Designing an antibody against the RNA polymerase alpha subunit

A protein surface rich in amides, hydroxyls and carboxylates is already well served by water, and a binder must compensate for the water it displaces. That was the problem at this site of helices and loops on the RNA polymerase alpha subunit from Bacteroidota.

The target sequence, possibly a single domain, was: MPATKTTARTCKKGHRYYKSSTCPVCPVCAAEEQPEEEILAVLSAPARRALQNAGITTVQQLASWSKKDLLQLHGLGPSSIPKLEAVLKKQNLKLK

The starting antibody Fv was: VH: QVQLVQSGAEVKKPGASVKVSCKASGYGVSNYQIHWVRQAPGQGLEYMGWIILSFGKTNYAQKFQGRVTMTRDTSISTVYMEVRRLRSDDTAVYYCATGVGNLDVWGQGTLVTVSS VL: DIVMTQSPSSLSASVGDRVTITCRASQNIGNNLHWYQHEPGKAPKLLIYAASRLAGGVTSRFSGSGSGTDFTLTISTLQPEDFATYYCLQDYPATRTFGGGTKVDIK

Residues were numbered sequentially along each chain. All structures and binding effects were computed, and none was measured. Each design was built from and compared with the best so far, called the working design.

The first design made heavy S54R in CDR-H2, where serine grazed target Q72 and H74. The edit was predicted to compromise affinity severely. No reliable pose emerged, so poor accommodation of the long, charged arginine was only a guess.

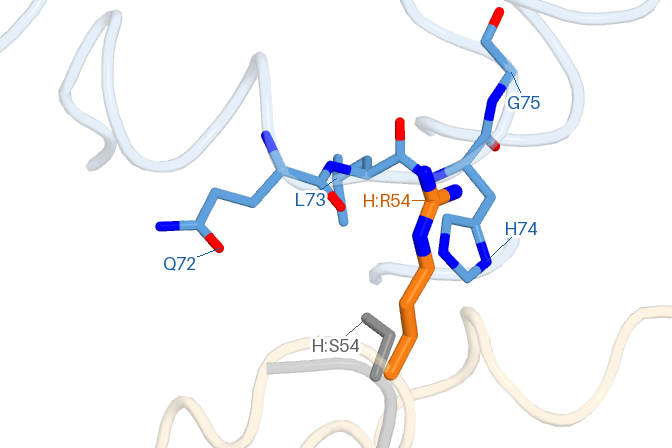
Heavy S54R laid onto the earlier pose near target Q72 to G75, with the old side chain gray, the new orange and the target blue. These views use one predicted model apiece and draw its polar contacts as dashes; the description keeps to bonds found in a majority of the models.

Light N32K changed a CDR-L1 asparagine that brushed target E36. For this variant, predicted affinity held steady. Lysine only skimmed target E36 and T58, and a new salt bridge from light R53 to target E36 brought no evident benefit.

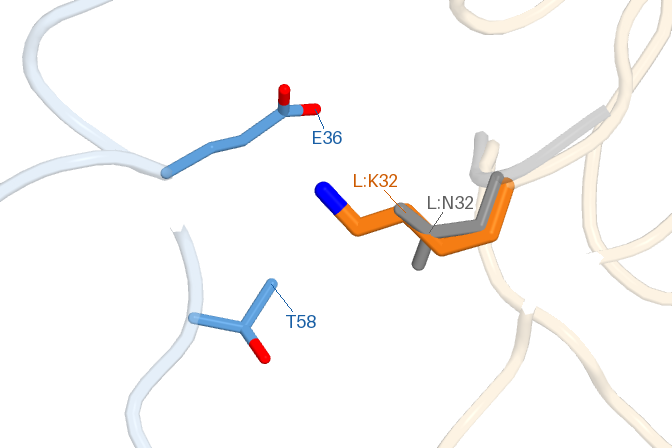
Light N32K near target E36 and T58, overlaid on the new pose.

Light Y92W enlarged a CDR-L3 ring in faint contact with target Q60. Modelled in complex, the variant seemed no different as a binder. Tryptophan's contact was just as faint, so its extra surface probably went unused.

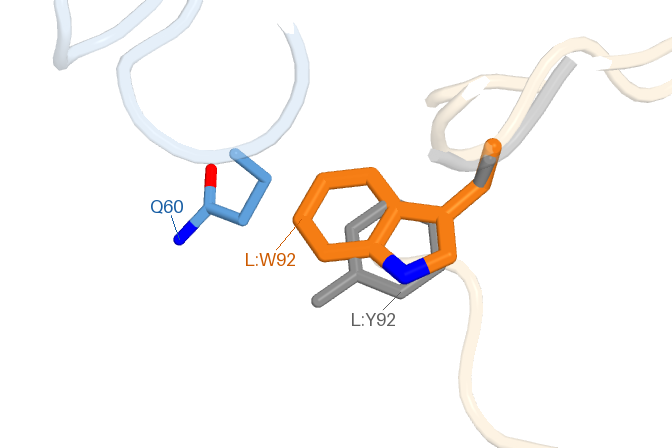
Light Y92W near target Q60, overlaid on the new pose.

Heavy Y27Q replaced a CDR-H1 tyrosine that just reached target R49. The edit was predicted to spare affinity. Glutamine found no lasting partner, suggesting a peripheral position.

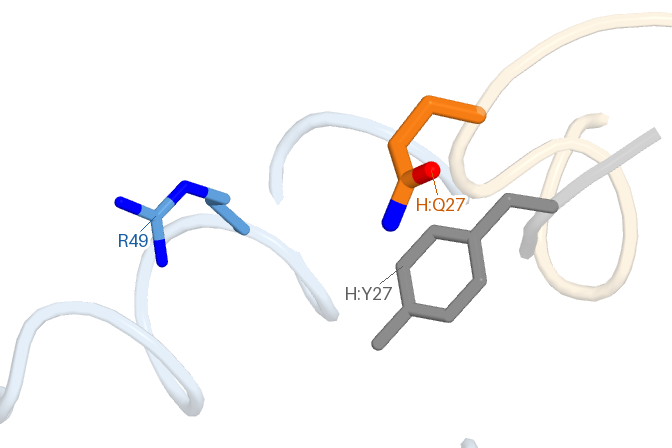
Heavy Y27Q beside target R49.

Light P93Y exchanged a CDR-L3 proline resting against target Q60. Predicted affinity improved, and this became the working design. Tyrosine kept that contact, while the light Y92 backbone gained a hydrogen bond to target T58, and heavy Q33 and I52 settled against target G55 and A54, respectively. Releasing proline's backbone constraint may have let both chains seat better.

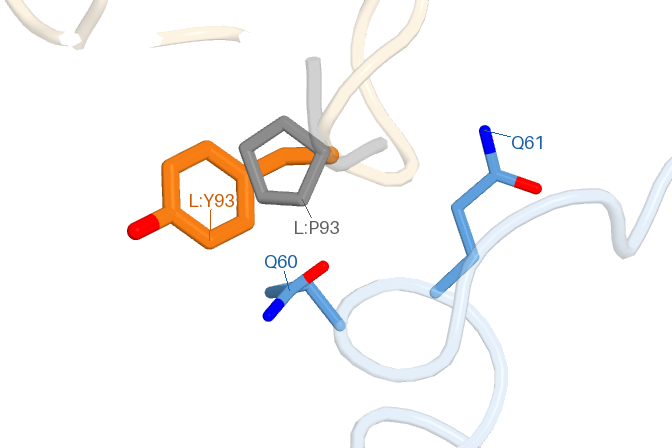
Light P93Y with target Q60 and Q61.

Heavy N31D altered a CDR-H1 asparagine that lay against target N53, L73 and H74 and hydrogen-bonded to the H74 backbone. The modelled variant was seemingly a stronger binder, and the edit was kept. Yet aspartate only brushed target N53 and A54, and light R96 lost a hydrogen bond to target G55. The contacts did not explain the gain.

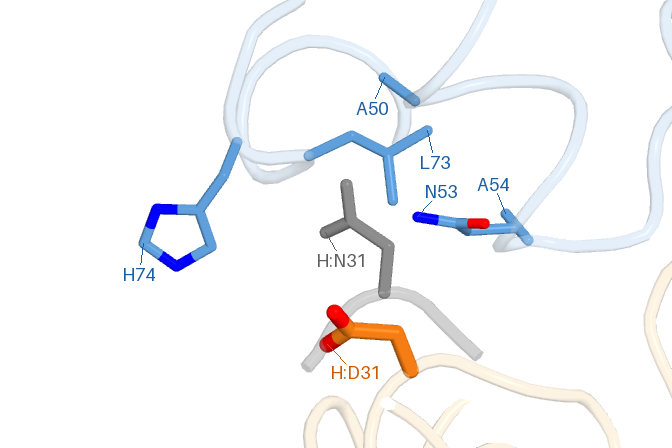
Heavy N31D among target N53, A54, L73 and H74.

The next design paired heavy D31E with light N32K, whose asparagine now grazed target T58. Together they were predicted to boost affinity greatly, and both entered the working design. Heavy E31 hydrogen-bonded to target N53. Light K32 lay against target E37 and T58, forming a salt bridge with E37 and a hydrogen bond to target T57, while heavy W50 met target W65. Longer side chains plausibly brought polar partners within reach, but neither edit could take sole credit, and the lysine alone had been neutral in the starting antibody.

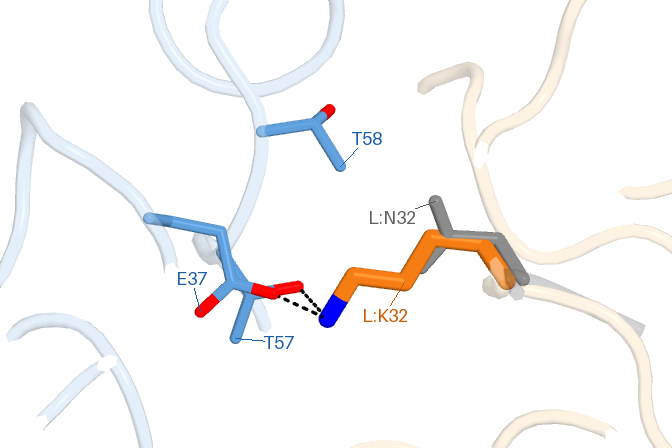
Light N32K with target E37, T57 and T58.

Heavy F55L removed a CDR-H2 ring that covered target W65, D69 and Q72. Computed affinity held steady. Leucine still touched target W65 and Q72, suggesting that a nonaromatic hydrophobe sufficed.

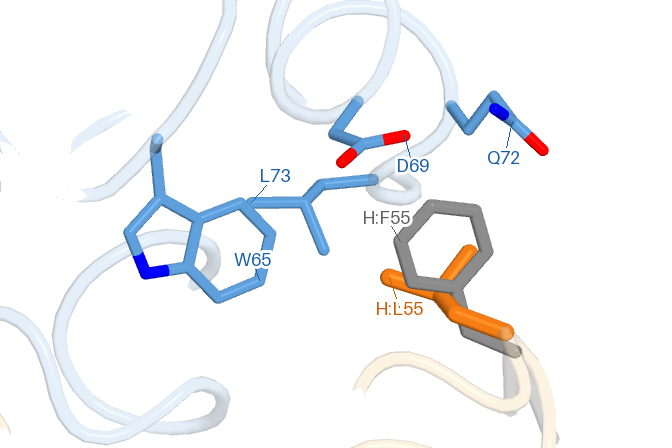
Heavy F55L among target W65, D69, Q72 and L73.

Light D91N and Y92W came together in CDR-L3. The aspartate hydrogen-bonded to target Q61, and the tyrosine leaned on target T58 and Q60. In the model, this variant appeared to bind no differently. Asparagine preserved the bonds and tryptophan added target V59, so the charge at light 91 looked dispensable.

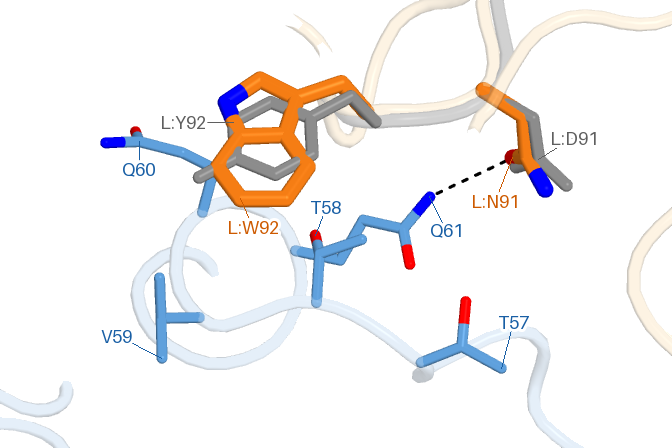
Light D91N and Y92W along target T57 to Q61.

Light Y93F took the hydroxyl from the ring against target Q60. The edit left predicted affinity intact. Phenylalanine kept the packing and its backbone hydrogen-bonded to target Q61, so the hydroxyl probably contributed little.

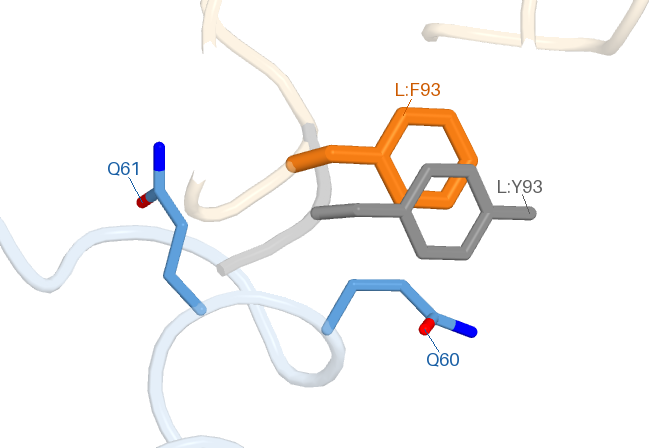
Light Y93F with target Q60 and Q61.

Heavy Q33E changed a CDR-H1 glutamine that sat against target A54 and G55 and hydrogen-bonded to the A54 backbone. For this variant, predicted affinity declined sharply. Glutamate kept the packing but lost the bond. It cannot ordinarily donate to a backbone carbonyl, and probably left an uncompensated charge in the interface.

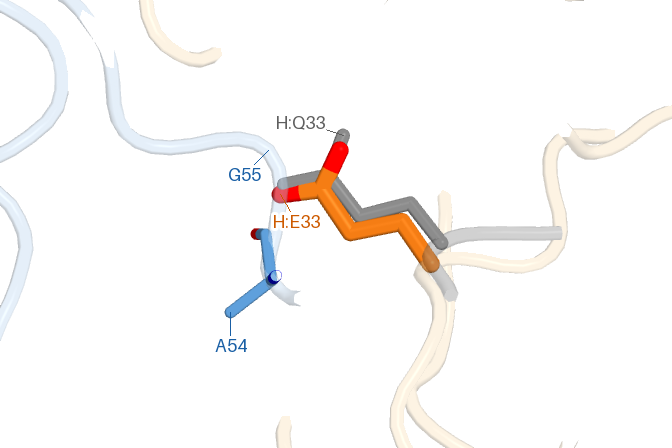
Heavy Q33E beside target A54 and G55.

Light Y92R replaced the ring lying on target T58 and Q60. Modelled with the target, the variant was seemingly a weaker binder. Arginine kept those contacts and added a hydrogen bond to target Q60, but light D91 lost one to target Q61. The flexible cation may have distracted its acidic neighbour.

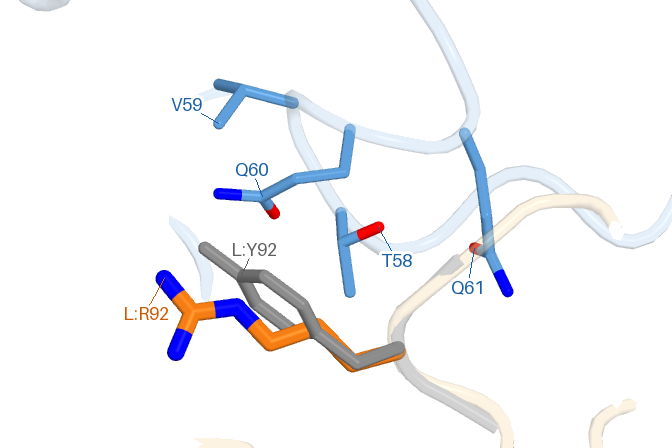
Light Y92R along target T58 to Q61.

Heavy Q33A cut back the glutamine bonded to target A54. This edit was predicted to spare affinity. Alanine still touched that residue, and new bonds between backbones joined heavy A33 to target N53 and heavy G101 to target Q52. The amide thus seemed replaceable, which pointed to charge as glutamate's likely problem.

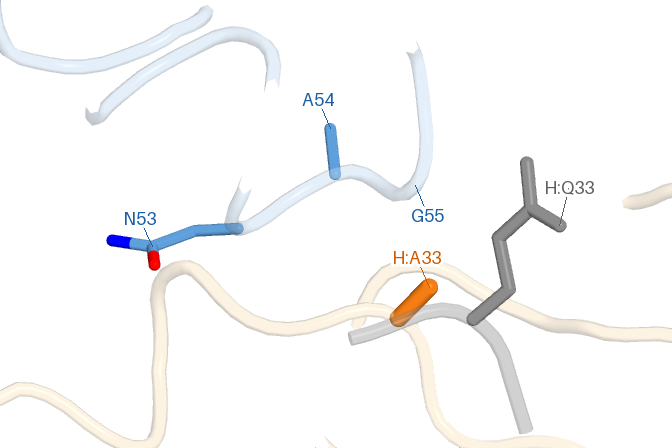
Heavy Q33A with target N53, A54 and G55.

Heavy K57V was combined with light R96S. The CDR-H2 lysine lay on target W65 and formed a salt bridge with target D69, while the CDR-L3 arginine skimmed target G55 and Q61. Computed affinity declined. Valine touched both of lysine's partners without the bridge, serine made no stable contact, and heavy F55 slipped off target W65 and D69. The lost charge pair was a plausible cause, though it was not isolated.

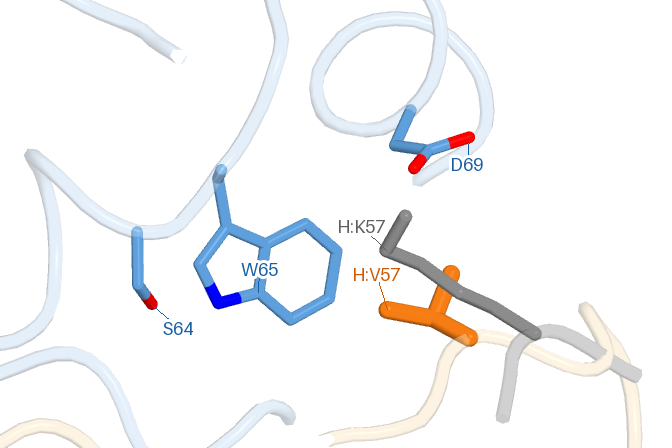
Heavy K57V near target S64, W65 and D69.

Heavy Y32D replaced a CDR-H1 ring packed against target N53. The modelled variant appeared to bind more weakly. Aspartate scarcely reached that residue, heavy Q33 and I52 lost some packing, and light K32 lost its salt bridge. The ring may have helped position the whole interface.

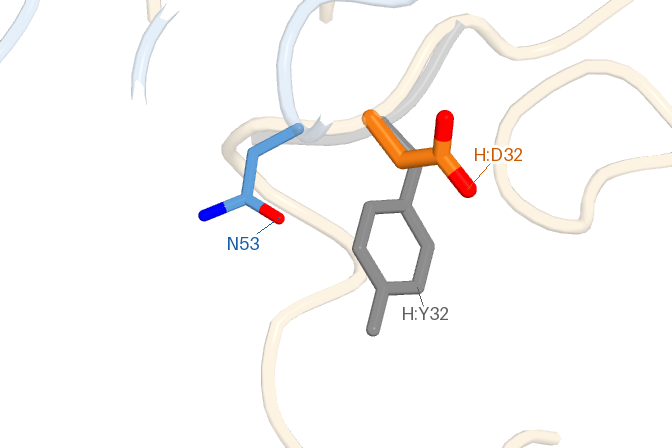
Heavy Y32D beside target N53, overlaid on the new pose.

Heavy E31N and K57M changed the residues bonded to target N53 and D69, respectively. The pair was predicted to compromise affinity. Asparagine made only glancing contacts, and methionine lay against target W65 and D69 with no charge to offer. Either lost bond could have mattered.

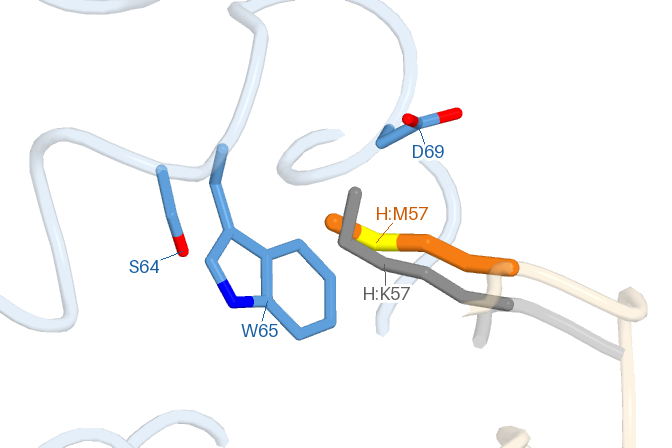
Heavy K57M near target S64, W65 and D69.

Heavy E31R reversed the charge facing target N53, while light R96K changed the arginine skimming target G55 and Q61. For this variant, predicted affinity held steady. Both new residues made only marginal contact. The glutamate's bond therefore seemed nonessential, casting more suspicion on the loss of heavy K57 in the preceding design.

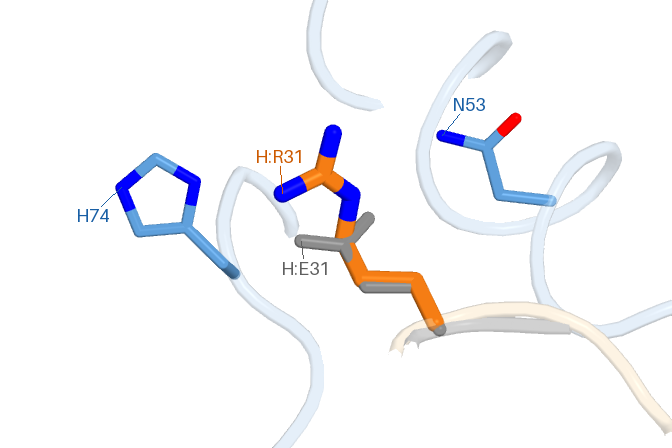
Heavy E31R with target N53 and H74.

Heavy I52V shortened a CDR-H2 side chain spanning target A54 and W65, and light Y92H changed the ring on target T58 and Q60. Modelled in complex, the variant was seemingly a weaker binder. Valine lost target A54, and histidine hydrogen-bonded to target Q60 but no longer packed against T58. Reduced bulk at either position may have been responsible.

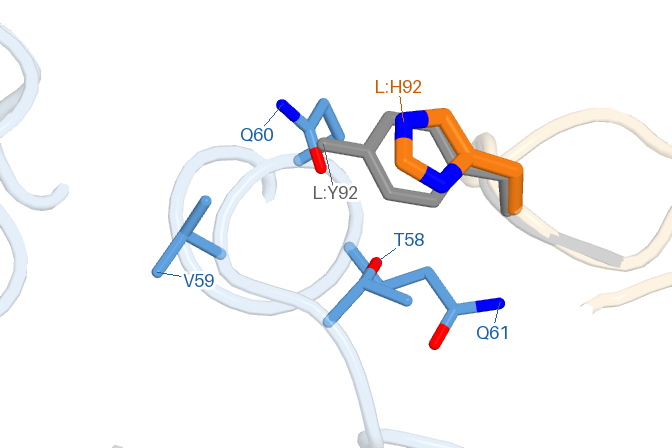
Light Y92H along target T58 to Q61.

The best design overall carried heavy N31E, light N32K and light P93Y. It had a confidently modelled interface and was predicted to bind far better than the start.

Its sequence was: VH: QVQLVQSGAEVKKPGASVKVSCKASGYGVSEYQIHWVRQAPGQGLEYMGWIILSFGKTNYAQKFQGRVTMTRDTSISTVYMEVRRLRSDDTAVYYCATGVGNLDVWGQGTLVTVSS VL: DIVMTQSPSSLSASVGDRVTITCRASQNIGNKLHWYQHEPGKAPKLLIYAASRLAGGVTSRFSGSGSGTDFTLTISTLQPEDFATYYCLQDYYATRTFGGGTKVDIK

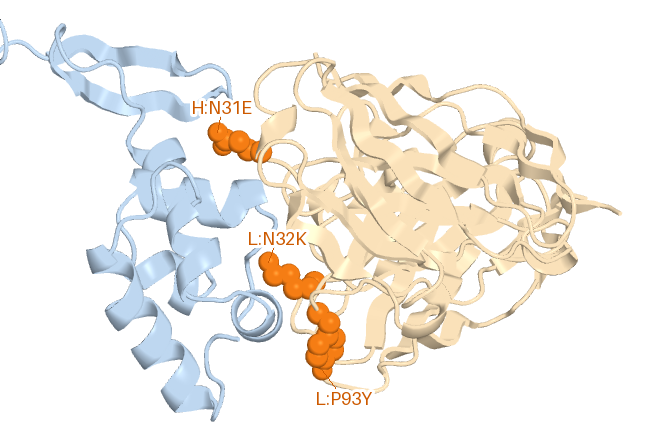
The final complex, with the target pale blue, the binder pale orange and side chains changed from the start as orange spheres.

On the heavy chain, the predictions favored hydrophobic cover for target W65 from W50, I52 and either phenylalanine or leucine at 55, with K57 paired to target D69. They also favored keeping heavy Y32 against target N53 and a neutral residue at heavy 33. Heavy 31 had no clear charge requirement, and heavy V100, against target Q52, went untested.

On the light chain, they favored K32 near target E37, at least alongside the other retained edits, a hydrogen-bonding residue at 91 for target Q61, and large aromatic rings at 92 and 93 over target T58 and Q60. They weighed most strongly against arginine at heavy 54 and glutamate at heavy 33, and also against aspartate at heavy 32, arginine at light 92, and the paired edits that removed heavy K57 or shrank heavy I52 and light Y92.